User: A phenylalanine stands out among the charged residues on a strand of this target, a MaoC family dehydratase from Bacteroidota, possibly a single domain of it. My binder is a 66-residue minibinder.

Target: MDKKSIEVGEKYFHQISFSQNDVIKFAELTNDTNPIHLDEEYASKSIFKKTIVPGFLSGAVFSKVFGTLFPGIGTIYLYQEMKFKKPVFVNENYLAEFEVLEIDKIKNRATIYCKLIDLVGTIYIEGKAIVMHPDRIN

Starting binder: GREDEIAQDLQQIYASTGVPDSKKRAKLLKKFVKKFDPSKEEVFAAHEFLNRDPEAQKIIKKYANQ

Predicted structure:
């Protein structure tokens, strides 16, 4: 069965939560060892009062969704901007929310608005991406 | 049932709000949480329903054409 092309206004939602183990693995992989993410005593003296999830770890949810879910496998990631508006904490429940703003059918590209929110709609990350998919964007 | 009511309310919220109408959506979502006191599993299940159901998708696309 042929997959339907995505359309302007189409929305997609993805649940996500981050563990401290996720943060540790990210630090090990990237060598981003900023104590604000890893050291509870250091973080307790900060304005956040506890460790925070690295911005690019929490923002990586957009890549996961584009490349595996919406538009899905075969997506080529061309552009991403992100504003980090509020600290993201471990063991909290978030939703990644997506909305298709524009489609260029000639180039098979979509501009997709993306954000990370909590379950009452508070925005933690706000962004915009341009992706390409010859089969899902036409 | 309760699952259907949760999904219907979320559908209405997303149908009546869009990006960048985040303040209105946040206000409605707070009312939704107060109304149902839903578990995280219930909220996530409702959002997965919105992703999968073609009729729900038609309804929540409302702002795309305005």

Does K40N+N51L make it a weaker binder?

Model: Every structure and outcome here is a computer prediction, not a measurement. Yes, it is predicted to be weaker. Neither the start nor this candidate, altered in helix 3, docks convincingly, so contacts cannot say why. The start remains the parent, the best design so far, on which each candidate is built.

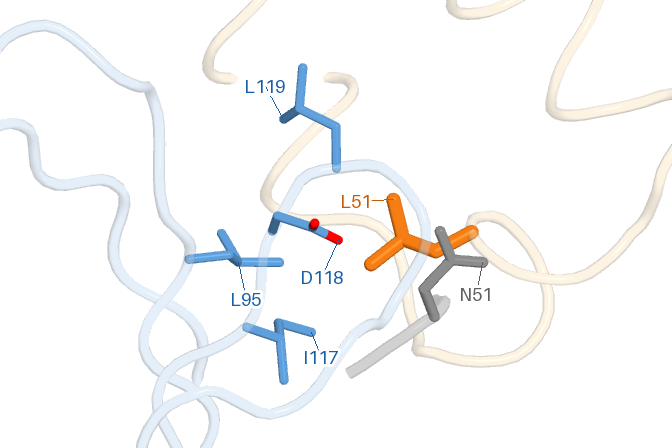
N51L near target Leu95 and Leu119, with the old binder overlaid on the new pose (old side chain gray, new orange, target blue). Throughout, dashed lines are the polar contacts of just the one model drawn; some don't hold up in repeat predictions, and the text doesn't count them.

User: With A7F+Y14R+F44L, does the binder hold on any differently?

Model: Yes, its predicted hold loosens. These swaps in helices 1 and 3 still leave no reliable pose to interpret.

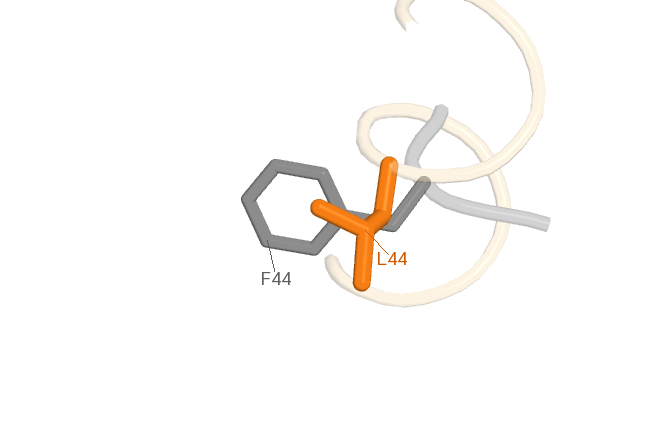
F44L, old binder overlaid on the new pose, with no target residue near enough to draw.

User: What's the binding outcome of N51R+A64I?

Model: A predicted reduction. Larger side chains in helices 3 and 4 leave the docking unsettled, and the start stays the parent.

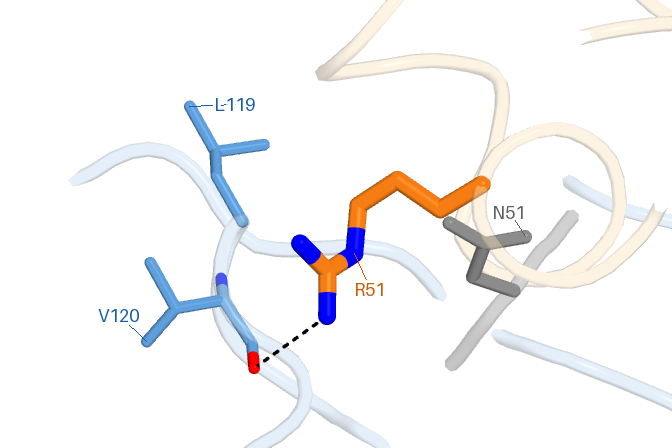
N51R near target Leu119 and Val120, old binder overlaid on the new pose.

User: Does R25Q+V43I weaken binding?

Model: No, it greatly strengthens predicted binding, and a well-defined pose appears. Binder Gln25, in helix 2, hydrogen-bonds to target Glu97 and Lys115, while binder Ile43, in helix 3, rests against target Leu119. An amide can both donate and accept hydrogen bonds, which plausibly suits that acid and base better than arginine does. The swaps arrive together, so neither gets sole credit. This becomes the parent.

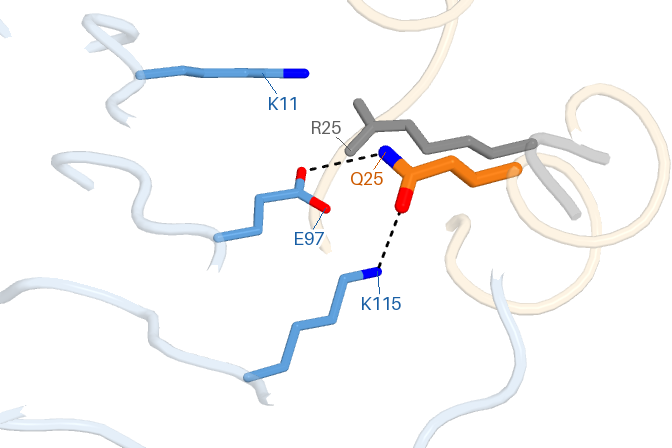
R25Q with target Lys11, Glu97 and Lys115.

User: Does F44M+I60V hold on more tightly?

Model: Seemingly not; its modelled grip loosens. Binder Phe44, in helix 3, lies across target Gln15, Asn93, Leu95 and Leu119. Methionine keeps only Gln15, adding a hydrogen bond through its own backbone, so the broad ring is probably missed. In helix 4, binder Val60 meets target Lys11 as isoleucine does.

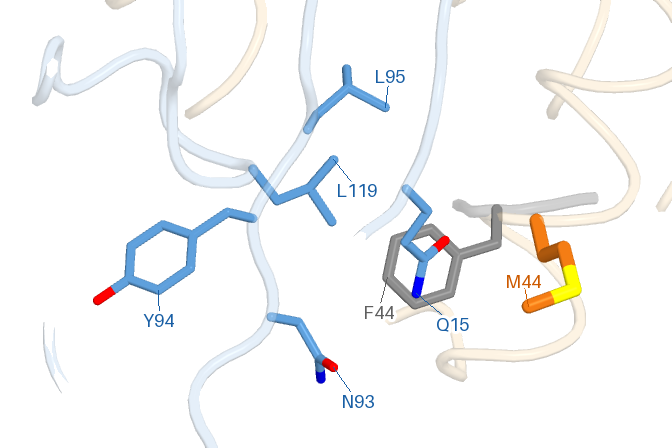
F44M with target Gln15, Asn93, Leu95 and Leu119.

User: Does L29R+V33L+K40L make it a weaker binder?

Model: Yes, weaker in the prediction. Binder positions 29 and 33, in helix 2, still touch target Val120, and binder Leu40 sits closer against target Asn93 and Leu119 than lysine does. However, binder Ser22 loses its hydrogen bonds to target Tyr113 and Lys115, which may outweigh the added packing.

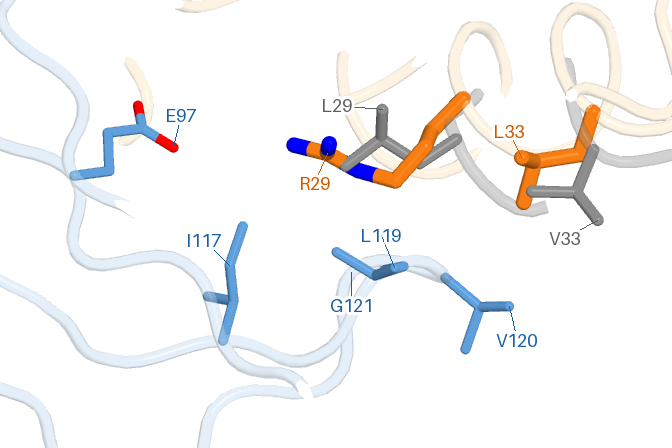
L29R+V33L near target Leu119, Val120 and Gly121.

User: With Q25F+F44L, does it hold on any differently?

Model: Yes, the predicted hold is far poorer, and the pose dissolves. Phenylalanine at binder position 25 cannot make the hydrogen bonds to target Glu97 and Lys115, and leucine at 44 offers less surface than the ring. Either could be responsible.

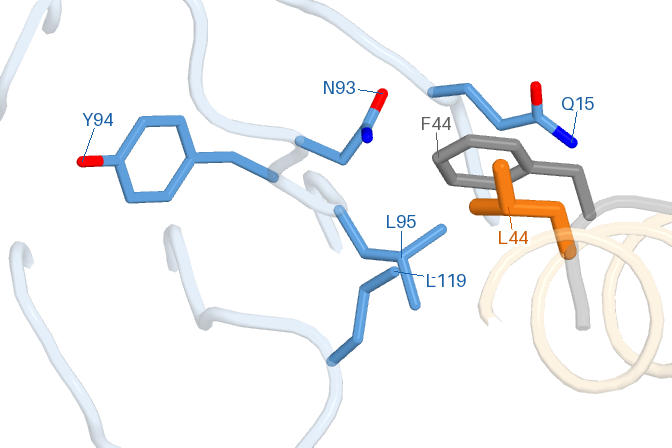
F44L with target Gln15, Asn93, Leu95 and Leu119.

User: What's the outcome of E48D+N51D?

Model: A large predicted reduction, with no dependable pose. In the parent's helix 3, Asn51 nestles against target Tyr12 and Phe13 and hydrogen-bonds to the latter's backbone, while Glu48 has no lasting contact. Trading that amide for a charge may hurt, but shortening Glu48 could also matter.

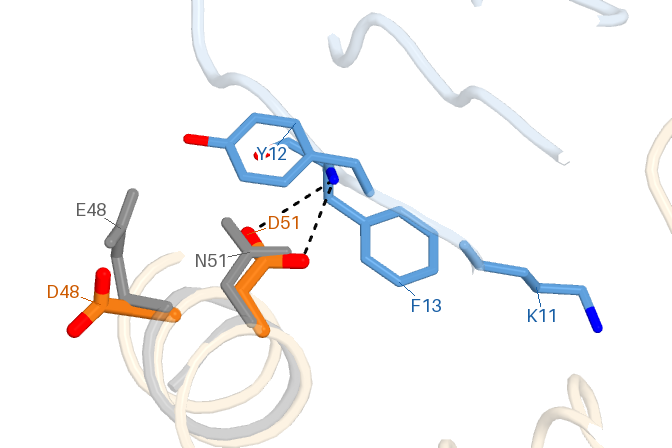
E48D+N51D near target Lys11, Tyr12 and Phe13.

User: Does F49R+K61R weaken binding?

Model: No, it is predicted to strengthen it. In helix 4, binder Arg61 keeps lysine's salt bridge to target Glu7 and its packing on Gly9 and Glu10, and now lies against Glu7 too. Arginine's broad charged tip may suit this acidic stretch. Binder position 49 makes no steady contact either way, though an indirect effect is possible. This is the new parent.

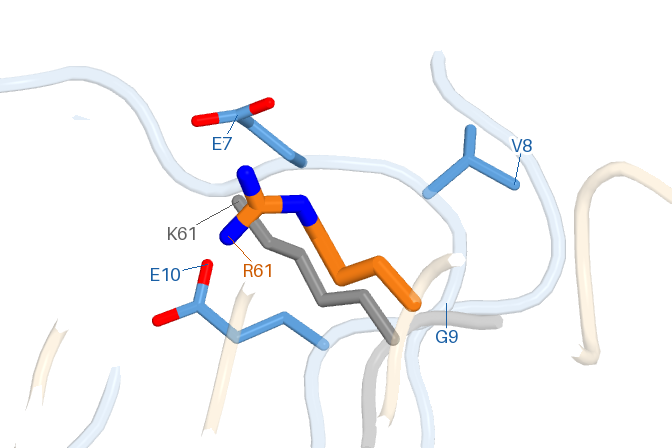
K61R with target Glu7, Val8, Gly9 and Glu10.

User: Does V19L+I43L+A64P hold on more tightly?

Model: Seemingly not; the computed grip slackens. Binder Leu19, in a loop, still meets target Leu101 and Tyr113, and binder Leu43 still meets target Leu119, so contacts explain little. Proline at 64 may disturb helix 4.

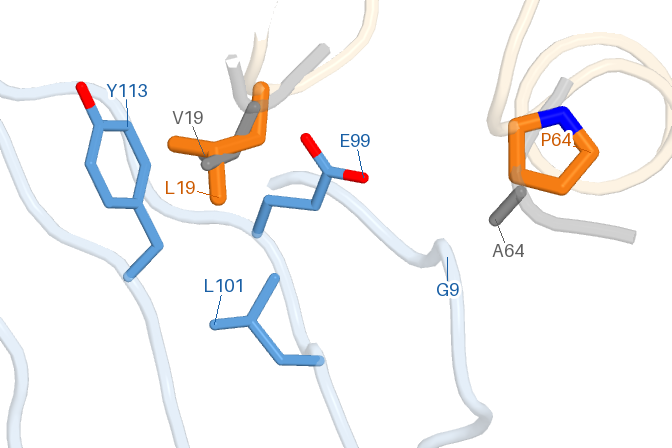
V19L+A64P near target Gly9, Glu99, Leu101 and Tyr113.

User: Does G18R+A26H+Q57R make it a weaker binder?

Model: No, predicted binding is about unchanged. Binder Arg18 gains a salt bridge to target Glu99 but sits near the like-charged Lys11. Binder His26 extends alanine's contact with target Gly121 to Val120 and Thr122. Binder Arg57 trades a hydrogen bond to target Lys11's backbone for a salt bridge to Glu10. Gains and losses may cancel, and the parent stays.

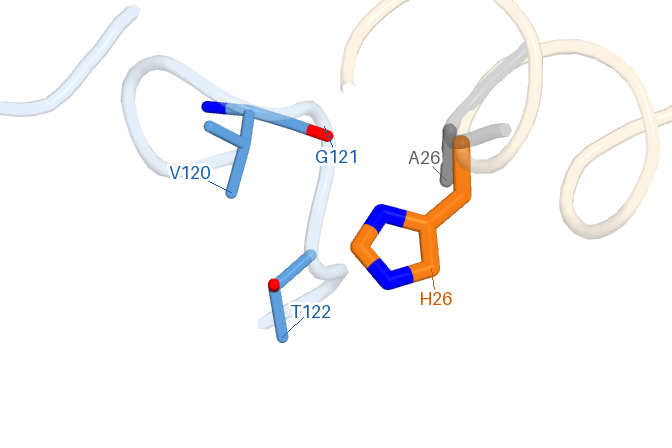
A26H with target Val120, Gly121 and Thr122.

User: With G18S+K40Q+Q57H, does it hold on any differently?

Model: Yes, it is predicted to hold far less well. Binder Ser18 only grazes the target, as glycine does, and binder Gln40 gains a hydrogen bond to target Asn93. But binder His57, in helix 4, loses the bond to target Lys11's backbone. Unlike arginine there, it brings no salt bridge in exchange, which may contribute.

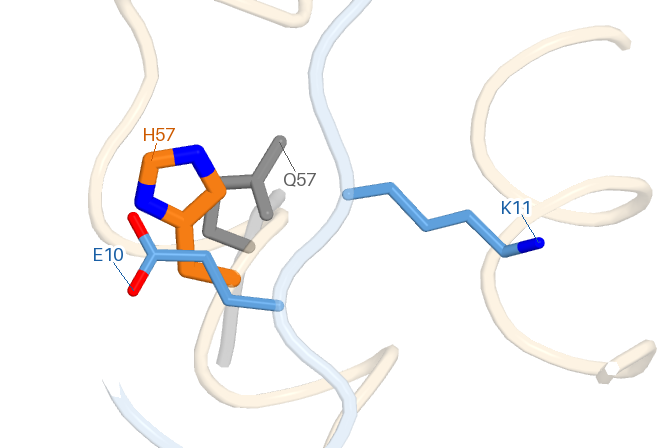
Q57H with target Glu10 and Lys11.

User: What's the outcome of F44L+Q57E?

Model: A steep predicted reduction, and no trustworthy pose. Binder Leu44 removes the ring from the patch around target Leu95. Binder Glu57 lacks glutamine's hydrogen-bond donor and would put an acid near target Glu10. Both are plausible causes.

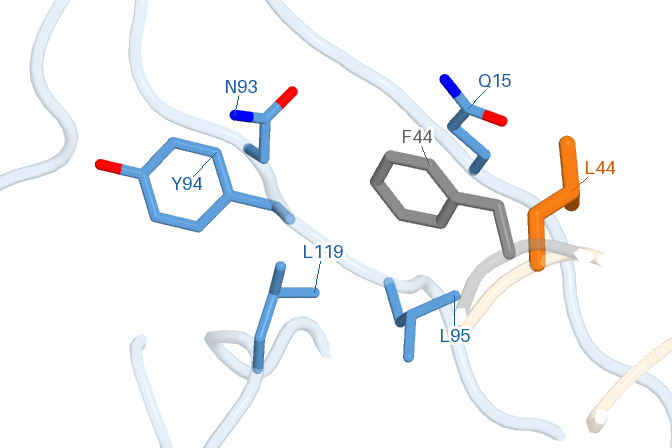
F44L overlaid on the parent's pose, with target Gln15, Asn93, Leu95 and Leu119.

User: Does V19K+P20D+Y63R weaken binding?

Model: No, predicted binding is much stronger. Binder Lys19 keeps valine's packing on target Leu101 and Tyr113, and its backbone now hydrogen-bonds to target Glu99. Binder positions 20 and 63 make no steady contact before or after. Replacing the rigid proline may let the loop settle, though no swap is isolated. This becomes the parent.

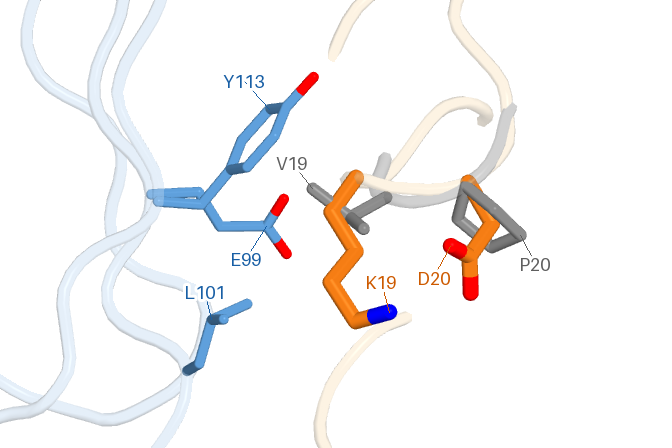
V19K+P20D near target Glu99, Leu101 and Tyr113.

User: Does Y14V+A26S+N51V hold on more tightly?

Model: Seemingly not; its predicted grip falls sharply and the pose becomes uncertain. In the parent, Tyr14 of helix 1 spans target Lys11, Phe13 and Glu97, and Ala26 touches target Gly121. Valine probably cannot cover the tyrosine's area, and at binder position 51 it cannot make asparagine's hydrogen bond.

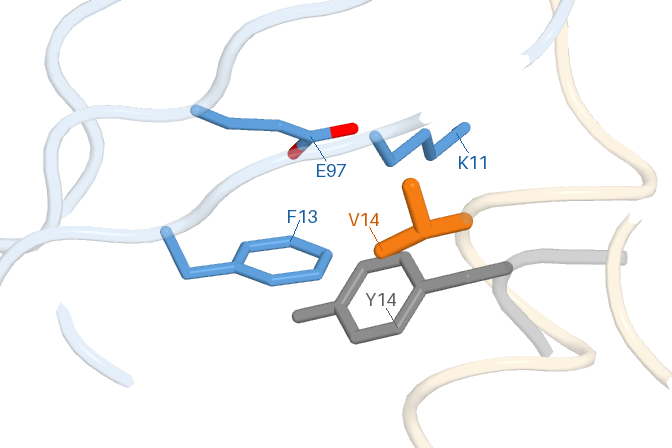
Y14V overlaid on the parent's pose, with target Lys11, Phe13 and Glu97.

User: Does Q25E+E48I make it a weaker binder?

Model: No, computed binding is much the same. Binder Glu25 replaces glutamine's hydrogen bonds with a salt bridge to target Lys115, but sits close to the acidic Glu97, so attraction and repulsion may balance. Binder position 48 only brushes the target either way. The parent stays.

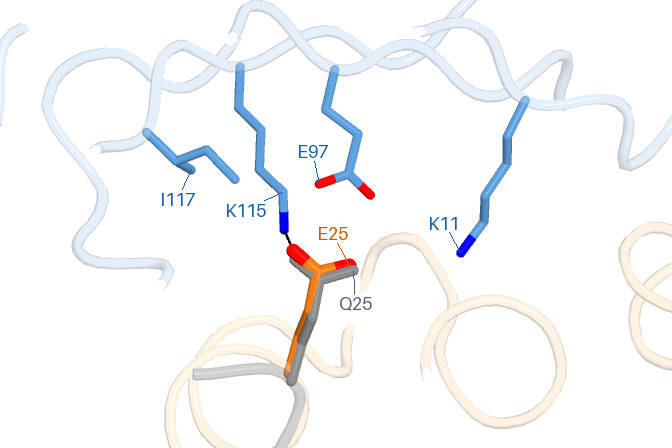
Q25E with target Lys11, Glu97, Lys115 and Ile117.

User: With L50M+R61D, does it hold on any differently?

Model: Yes, it loses much of its predicted hold. Binder Met50 packs more closely on target Phe13, but binder Asp61 forfeits the salt bridge to target Glu7. Binder Gln57 and Asn65 also lose their hydrogen bonds to the target's backbone, suggesting that an acid pushes helix 4 off this acidic stretch.

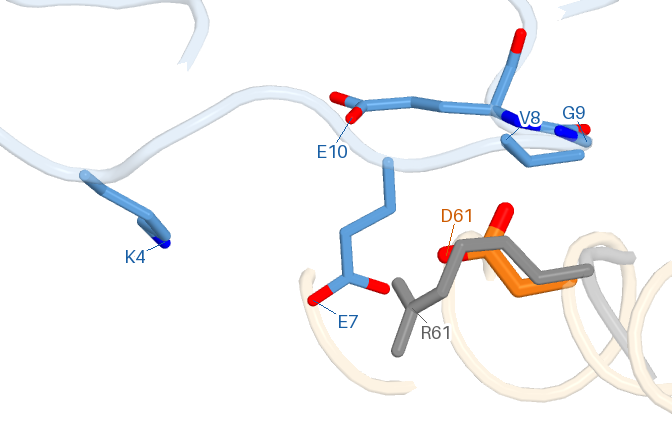
R61D with target Lys4, Glu7, Gly9 and Glu10.

User: What's the outcome of I43V+N51D?

Model: A predicted reduction. The shorter binder Val43 hardly reaches target Leu119, a possible cause. Binder Asp51 keeps asparagine's contacts with target Tyr12 and Phe13, so aspartate there does not by itself destroy the pose, at least in this parent.

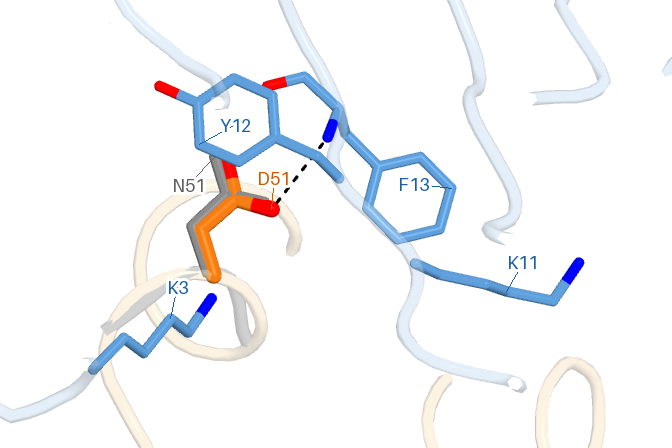
N51D with target Lys11, Tyr12 and Phe13.

User: Which design is best overall, and what does this target want?

Model: The best carries R25Q+V43I, F49R+K61R and V19K+P20D+Y63R, and is predicted to bind far better than the start.

Final binder: GREDEIAQDLQQIYASTGKDDSKKQAKLLKKFVKKFDPSKEEIFAAHERLNRDPEAQKIIRKRANQ

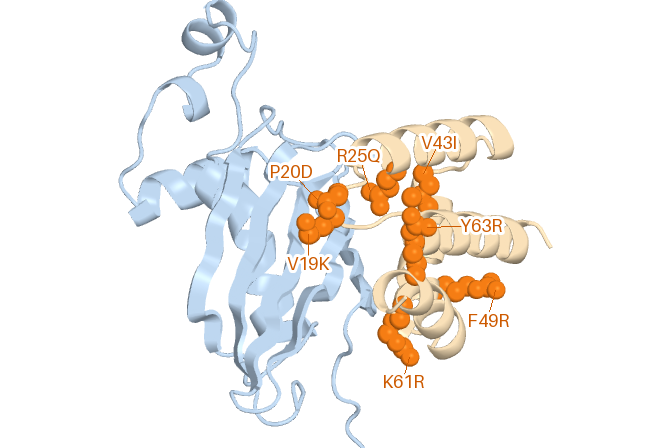
The final complex, target pale blue and binder pale orange, with side chains changed from the start as orange spheres.

The predictions favor a binder that covers the target's strands and adjoining loops, though every inference rests on grouped swaps. Binder aromatics Tyr14 and Phe44 cover the patches around target Phe13 and Leu95, with Ile43 against target Leu119 and Leu29 and Val33 against Val120. Binder position 25 wants a polar partner for target Lys115, either glutamine or glutamate, and position 61 a positive charge for target Glu7, with arginine in the best design. Binder Ser22 hydrogen-bonds to target Tyr113 and Lys115, the backbone of binder Lys19 to target Glu99, and binder Asn51 and Gln57 to the target's backbone.

The predictions argue against shrinking binder positions 14, 43 or 44, placing a hydrophobic ring at 25, or putting acids at 57 or 61. Extra contacts are no guarantee of a better prediction, especially when existing hydrogen bonds are lost along the way.